The target is a papain-family cysteine protease protein from bacteria, possibly one domain of a longer chain; the family is known for enzymes that cut proteins using an active-site cysteine. The binder is an antibody Fv, with a heavy chain variable domain (HC) and a light chain variable domain (LC). Residues are numbered sequentially along each chain as shown.

Target: MAQHLNQMKGCLASGYPFIIGFAVYESFESKKVAETGHAPMPAHAEKMLGGHCVLVVGYDDAHQRFILRNSWGVAWGMEGYFTLPYGYLMDPNLSSDFWTIRLVAA

Starting design, HC then LC: VH: QVQLVQSGAEVKETGESLNISCKVSGNSDSLALTSWVRQMPGNGLEWMGRIFPGISVTNYRPSFQGHVTISADKSTSTAYLQWRSLKASDTAMYYCARREYSYSDDDDEPYTGDIWGQGTMVTVSS VL: EIVMTQSPLTLPVTPGAPASISCRSSQSLVASNGVIGLDWYLQKPGQSPQLLIYLASNRFSGVPDRFSGSGSGTDFTLKISRVEAEDVGVYYCMQRFEAPDFGQGTRLEIK

Structure prediction before any mutation:
Amino acid sequence: MAQHLNQMKGCLASGYPFIIGFAVYESFESKKVAETGHAPMPAHAEKMLGGHCVLVVGYDDAHQRFILRNSWGVAWGMEGYFTLPYGYLMDPNLSSDFWTIRLVAA
Amino acid sequence: QVQLVQSGAEVKETGESLNISCKVSGNSDSLALTSWVRQMPGNGLEWMGRIFPGISVTNYRPSFQGHVTISADKSTSTAYLQWRSLKASDTAMYYCARREYSYSDDDDEPYTGDIWGQGTMVTVSS
Amino acid sequence: EIVMTQSPLTLPVTPGAPASISCRSSQSLVASNGVIGLDWYLQKPGQSPQLLIYLASNRFSGVPDRFSGSGSGTDFTLKISRVEAEDVGVYYCMQRFEAPDFGQGTRLEIK
């Protein structure tokens, strides 16, 4: 858990965003998340609604959150961006399918 | 309270460079995005571009791409709008603006602020 | 780019009377998840713009309840139930479905 967190932050600090799939629960689809972009950890009683692929673009240690880019338009969230708690990406039941994006020099 | 304080009015000539600033005062949220908006004399508002300083991503309206540069300095909480070579048509009022978002689950209000700077008047003569 | 068209461009109003401002977009502002990317701003004389209505119909904090927004798709309306002298200024709709575009503005004047 902590080892994976440091690796993810290290990748982002080096300028390399990465793709994840994450489990979307009811709280992620709330009006509040649509308006603010700040998603909570799902409560244990929440129903899983599906999976979603997104780009992880940064992190914020002050709030202990990853910063992600969504594909649902700029009116959603923080001008198209959102945040997930560090624990969301650390839990293999909540996130998977990590892919780095690399630029290939011509 | 968060405020955006812009640099003072500028009188310049065509071809000169210029850098105007927008400093955040108060408890800044590093996740907030800063936009620049132009208002030419007697005209409406025109979004120019934005910067997300937390991840160093900048987006421009295509008509401004290559003519201006938007940047930020995280250590001073300051965003910048820069020209390498001013045109007479750059004469306008320039605003910076940012929206701040609530982290509170219990707050009915999703936005803790929609904050605009006081504006910077730029006058470019030939 | 989304063309935002406001009507009327100048709106003279007697104090205490209602006012209505129309905004039309060249394409739908409704995202696939139902979010409506339309905000309303007021720029009072000599001041910076200030947010009135966000996401088509929500009043921003501190905005008097005489202001209301409505509409979806491509047609939007800002209403002022009783115009006061402090309401003088230029009203803009702004789409934020994508990179923002403002309407050309509606100048509200007191007769």

The structures here are computed, and so are the outcomes: designs are ranked by modelled interface quality, not by measured affinity.

In the starting design, HC covered most of the site. L31, F52 and I55 of HC lay over a largely greasy patch of the target containing V57, I67, M78 and Y81. Beside them, HC R50 formed a salt bridge with target E79, while HC D29 sat near target D60, a like charge. The third HC loop reached the target's helix and the loop after it: Y101 touched T36 and M78, Y103 lay against H38, H63 and R65, and the backbones of S104 and D107 hydrogen-bonded to K32. LC made a smaller contact, with V35 on target A75 and L55 on target E35. This was the first reference. A design replaced the reference only when it was ranked above it.

The first design changed I to R at HC position 55, S to L at HC position 102 and N to E at LC position 33. It was far less likely to bind, by the model, and the reference stayed. I55 had rested on target V57, I67 and Y81; S102 and LC N33 had made only slight contact. The new complex was not placed with confidence, so its contacts cannot be read. Putting a charged arginine against a mostly greasy patch may have contributed, but the three edits were not separated.

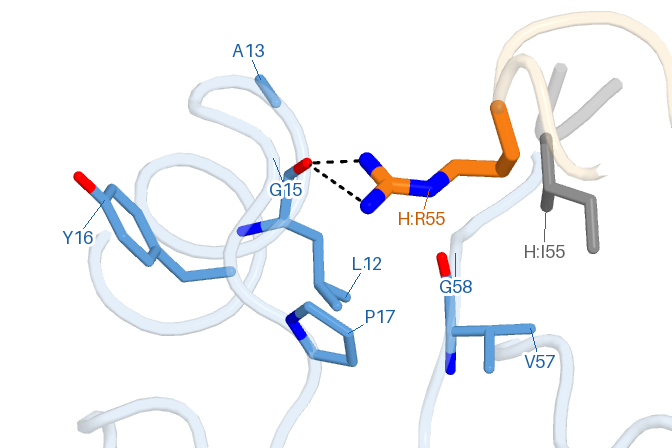
I to R at HC position 55, with the old side chain gray, the new one orange and target residues, including V57 and G58, blue. Dashes in these pictures mark polar contacts in a single prediction; some don't hold up in repeat predictions, and the text doesn't count them.

Next came D to F at HC position 107 together with Y to P at HC position 111. Predicted affinity was far lower, and the pair was dropped. D107 had held target K32 through its backbone, and Y111 had lightly brushed target E35. Again the model settled on no reliable placement. Proline restricts the backbone, so it may have disturbed the loop, though the phenylalanine could equally be to blame.

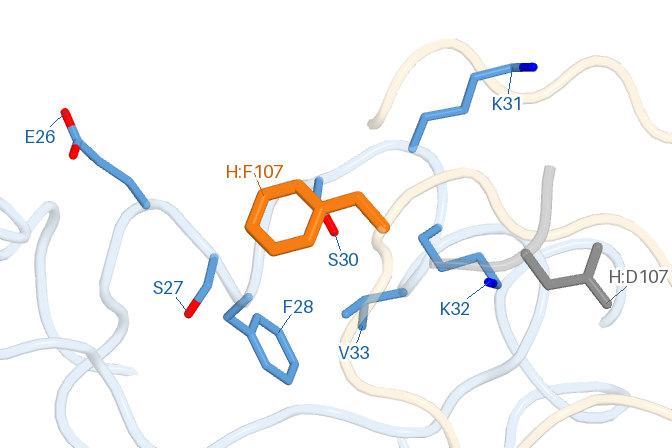
D to F at HC position 107, laid onto the earlier design's pose, with target residues K31 and K32 among those drawn.

A single edit followed, V to I at LC position 35. The model saw no clear difference, and the reference was kept. Valine had rested on target A75; isoleucine did the same and also reached A34. Both side chains are greasy and similar in size, which probably explains why so little changed.

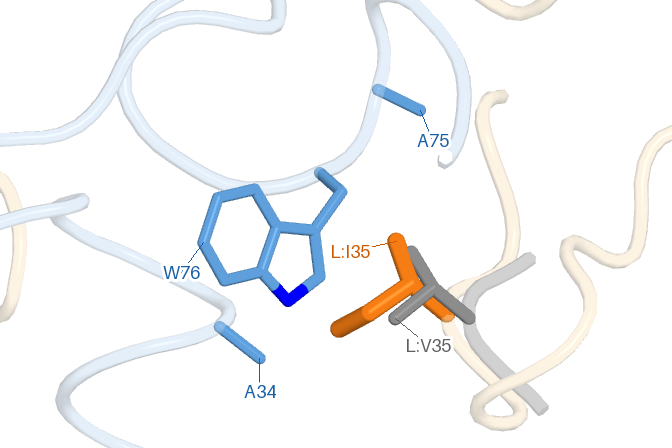
V to I at LC position 35, beside target residues A34, A75 and W76.

In the same LC loop, the next design changed G to L at position 37. This edit was expected to hurt, and it was not carried forward. Glycine had scarcely met target A75, whereas leucine packed against it. The added contact brought no predicted benefit, perhaps because a bulky side chain crowded a place where glycine had left room.

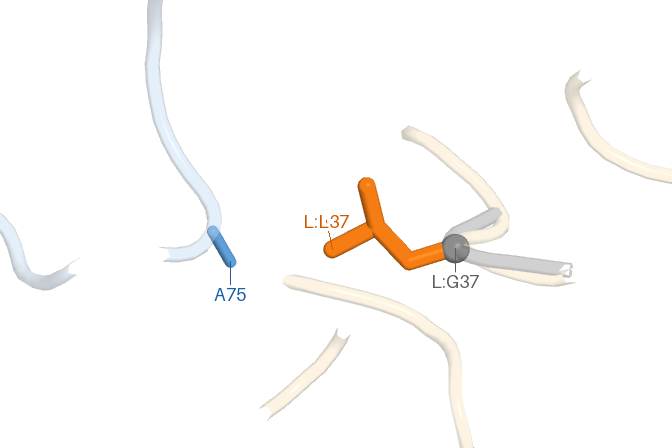
G to L at LC position 37, with the old binder laid onto the new pose and target residue A75 drawn.

Another design combined S to Y at HC position 104, P to F at HC position 110 and N to G at LC position 58. It was much less likely to bind, by the model, so the reference stood. S104 had hydrogen-bonded to target K32 through its backbone, P110 had packed on target E35, and LC N58 had lain close to target K31 with little contact. No trustworthy pose emerged. Two large aromatic rings may have been too much for this part of the HC loop, but the glycine edit clouds that reading.

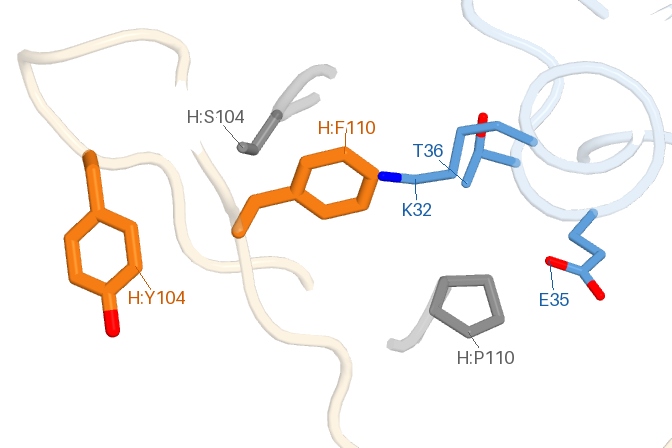
S to Y at position 104 and P to F at position 110 of HC, laid onto the earlier design's pose, near target residues K32, E35 and T36.

Two LC edits were then paired: A to M at position 31 and N to L at position 33. Predicted affinity was about level, and neither edit was kept. The original side chains had only grazed target W72 and W76. Methionine now packed on A75 and leucine on E29. Leucine cannot answer the charge of E29, which may be why the extra contact counted for little.

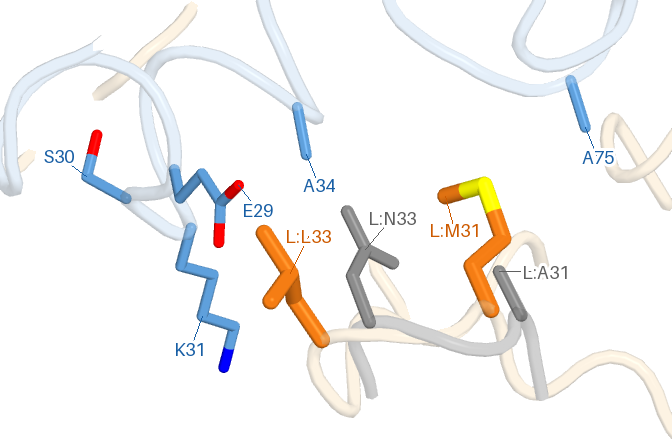
A to M at position 31 and N to L at position 33 of LC, with the old binder laid onto the new pose and target residues E29 and A75 among those drawn.

At HC position 101, Y was changed to K. The edit was expected to help, and this design became the reference. Tyrosine had packed on target T36 and M78. Lysine kept T36, gave up M78, and hydrogen-bonded to the backbone of E35. Elsewhere, HC N59 gained a hydrogen bond to E79 and HC S102 one to K32, while HC D29 no longer sat close to D60. A long side chain that can both pack and hydrogen-bond plausibly suits this mixed surface.

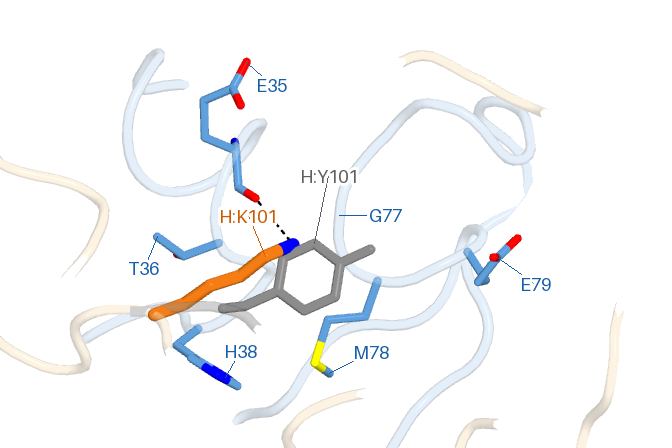
Y to K at HC position 101, among target residues E35, T36 and M78.

Building on K101, the next design changed G to R at HC position 54, V to A at HC position 57 and N to R at LC position 33. It was more likely to bind, by the model, and all three edits were carried forward. G54 had hardly met target I67; R54 packed on D60 and I67, formed a salt bridge with D60 and hydrogen-bonded to the backbone of Y59. A57 lost most of valine's contact with Y81. On LC, R33 formed a salt bridge with target E29 and packed on W72 and W76. Two new opposite-charge pairs probably helped, but this design alone cannot divide the credit.

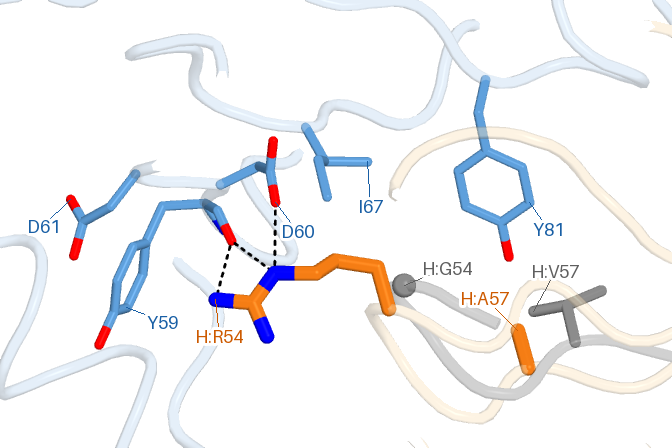
G to R at position 54 and V to A at position 57 of HC, with target residues Y59, D60, I67 and Y81 drawn.

HC position 31 was then changed from L to F. Predicted affinity fell sharply, leaving the reference in place. Leucine had packed on target H38, D60, H63 and I67. Phenylalanine kept H38 and I67 and added M78 and T83, but lost D60 and H63. Hydrogen bonds from HC S102 and E109 to K32, and from HC Y103 to H38, also disappeared. The larger, rigid ring may not have fitted without disturbing its neighbors.

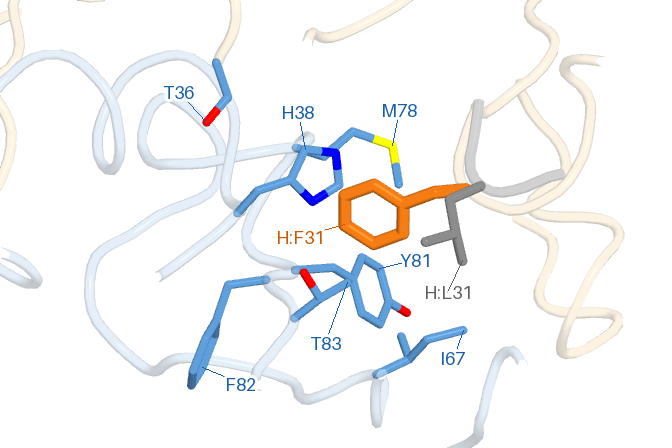
L to F at HC position 31, with target residues H38, I67, M78 and T83 among those drawn.

The next edit was Y to S at HC position 103. It was expected to hurt, and tyrosine was retained. Y103 had packed on target H38, H63 and R65 and hydrogen-bonded to both histidines. S103 barely met H38. A new hydrogen bond from HC D105 to H38 did not make up the difference. Serine is probably too small to replace the broad aromatic contact.

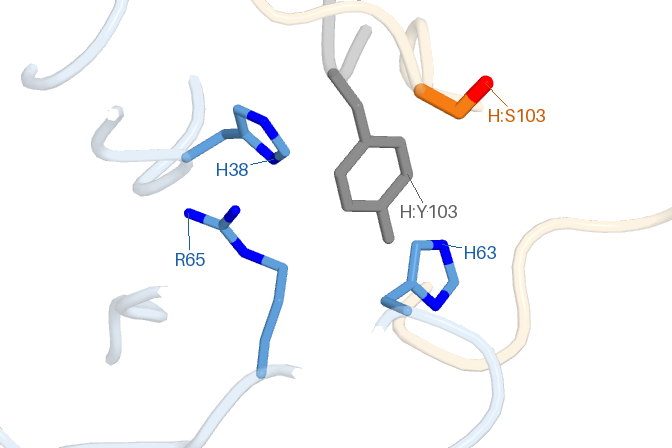
Y to S at HC position 103, with target residues H38, H63 and R65 drawn.

HC position 54 was revisited with R to H. This design was less likely to bind, by the model, and R54 stayed. Histidine still packed on target D60 and I67 and still hydrogen-bonded to the backbone of Y59, but the salt bridge with D60 was gone. Contacts from HC S30 and L31 to H63 were lost too. Histidine is often uncharged near neutral pH, so weaker charge pairing is a reasonable explanation.

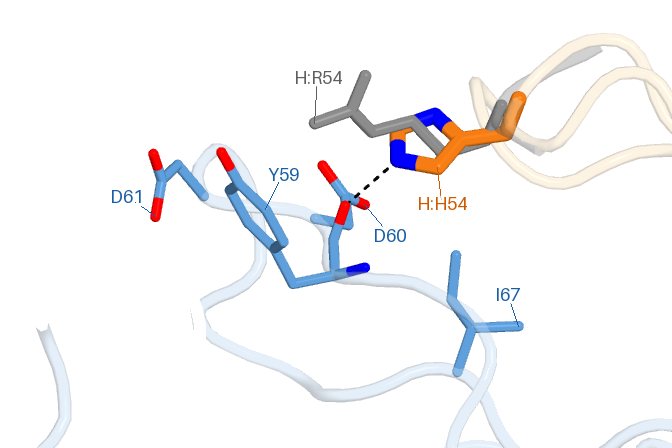
R to H at HC position 54, with target residues Y59, D60 and I67 among those drawn.

A double edit changed L to I at HC position 31 and Y to S at HC position 103. The model ranked it far below the reference, which did not change. I31 kept only D60 of leucine's contacts. S103 held H38 through its backbone but lost tyrosine's packing. Hydrogen bonds from HC S30 to D60 and H63, and from HC S102 to K32, vanished as well. The loss of tyrosine's bulk probably mattered, since that edit alone was also unfavorable; the isoleucine's share is unknown.

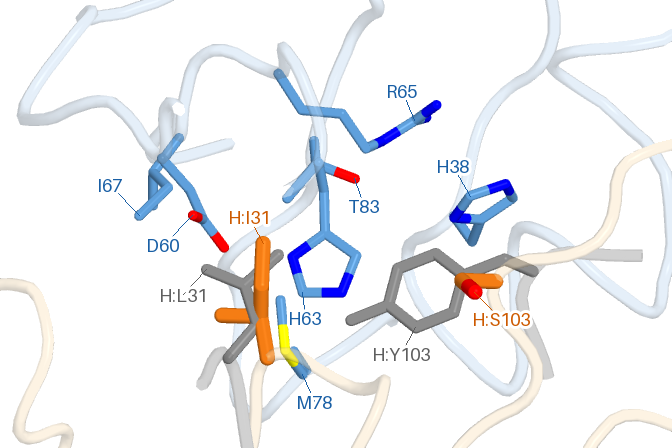
L to I at position 31 and Y to S at position 103 of HC, with target residues H38, D60, H63 and I67 among those drawn.

At HC position 104, S became N. Predicted affinity was essentially unchanged, and serine remained in the reference. Both residues hydrogen-bonded to target K32 through the backbone. As the side chain does not make that bond, swapping one small polar group for another would be expected to matter little.

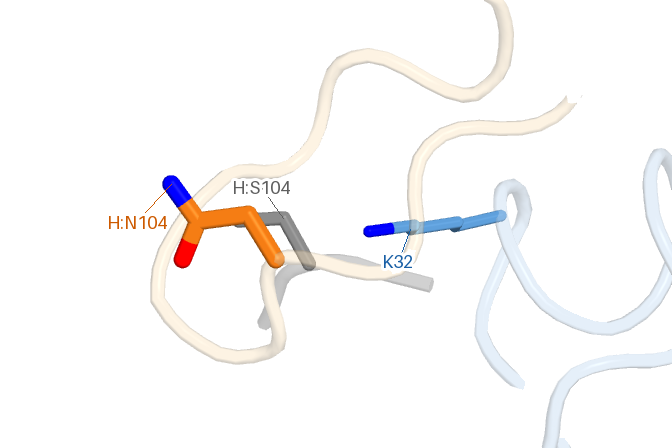
S to N at HC position 104, beside target residue K32.

The next design paired R to Y at HC position 54 with R to V at LC position 96. It was predicted to bind less well, and both arginines were kept. Y54 packed on target Y59, D60 and I67 and kept the hydrogen bond to the backbone of Y59, but could not form the salt bridge with D60. LC V96 gained a backbone hydrogen bond with A75. Losing the positive charge at HC 54 fits the lower ranking, as it did with histidine, although the LC edit may have contributed.

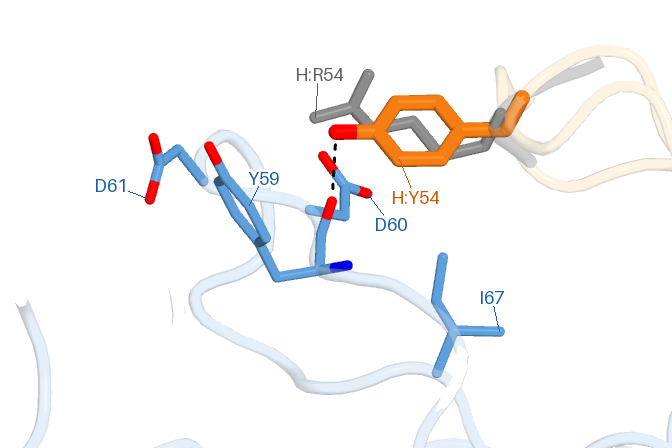
R to Y at HC position 54, with target residues Y59, D60 and I67 among those drawn.

Then S was changed to T at HC position 35 and N to E at LC position 58. The model favored this design, which became the reference with both edits. HC position 35 had no steady target contact before or after. LC N58 had only skimmed target K31, whereas E58 packed on it and formed a salt bridge. LC L55 also came to rest on K31, though HC K101 lost its hydrogen bonds to the backbones of E35 and G77. The new pairing of opposite charges is the likelier source of the gain, but the edits were not tested apart.

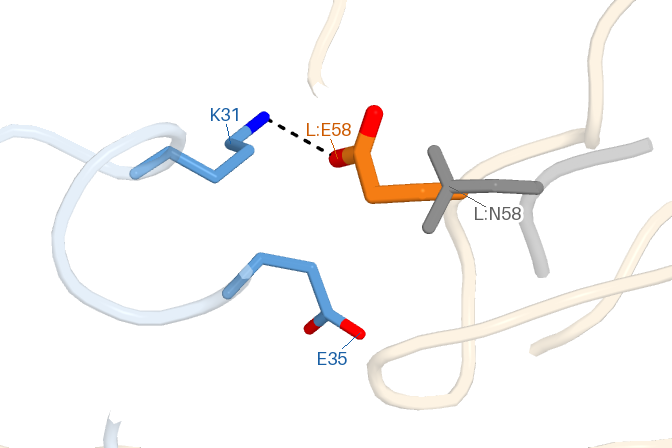
N to E at LC position 58, with target residues K31 and E35 drawn.

A further design changed F to W at position 52, Y to L at position 103 and D to L at position 105, all in HC. Predicted affinity was far lower, and the reference held. W52 touched the same target residues as F52: I67, M78 and Y81. L103 still packed on H38 and H63 but lost the backbone hydrogen bond to H38, while L105 packed on P40. Hydrogen bonds from HC D29 and S30 to H63, and from HC S102 to K32, were also lost. Greasy side chains may serve poorly in this polar stretch, but the contacts do not show which edit did the harm.

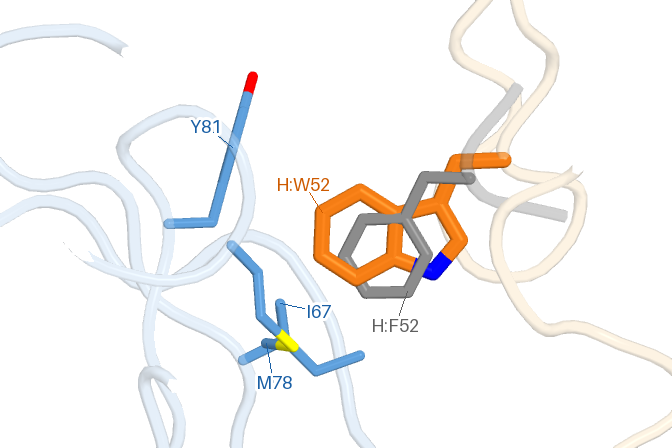
F to W at HC position 52, with target residues I67, M78 and Y81 drawn.

The overall best was therefore the design with T35, R54, A57 and K101 in HC and R33 and E58 in LC. The model ranked it far above the starting design.

Final design, HC then LC: VH: QVQLVQSGAEVKETGESLNISCKVSGNSDSLALTTWVRQMPGNGLEWMGRIFPRISATNYRPSFQGHVTISADKSTSTAYLQWRSLKASDTAMYYCARREKSYSDDDDEPYTGDIWGQGTMVTVSS VL: EIVMTQSPLTLPVTPGAPASISCRSSQSLVASRGVIGLDWYLQKPGQSPQLLIYLASERFSGVPDRFSGSGSGTDFTLKISRVEAEDVGVYYCMQRFEAPDFGQGTRLEIK

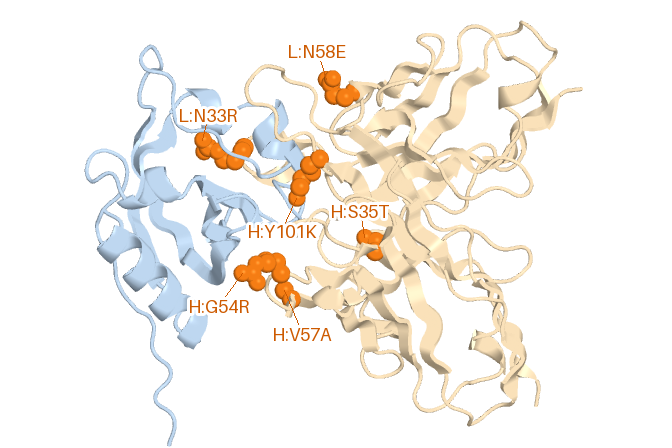
The whole final complex, with the target pale blue, the binder pale orange and the side chains that differ from the start shown as orange spheres.

What the predictions favor is a binder that matches a greasy patch and the charges around it. Around target I67, M78 and Y81, HC positions 31, 52 and 55 carry greasy side chains. Leucine is favored at 31, where phenylalanine alone was strongly unfavorable; replacements at 52 and 55 were tried only alongside other edits. HC 54 wants arginine facing D60, since both histidine and tyrosine ranked lower, the latter with a second edit. HC 103 wants tyrosine over H38 and H63: serine alone was worse, and leucine appeared only in a poor combination.

Along the helix, lysine is favored over tyrosine at HC 101. HC 104 holds K32 through its backbone and accepts serine or asparagine. On LC, arginine at 33 facing E29 and glutamate at 58 facing K31 are promising, though neither was isolated. LC 35 accepts valine or isoleucine, and LC 37 is best left as glycine. The main things to avoid are bulk where the fit is close, the loss of a charge that pairs with the target, and the assumption that more contact means better predicted binding.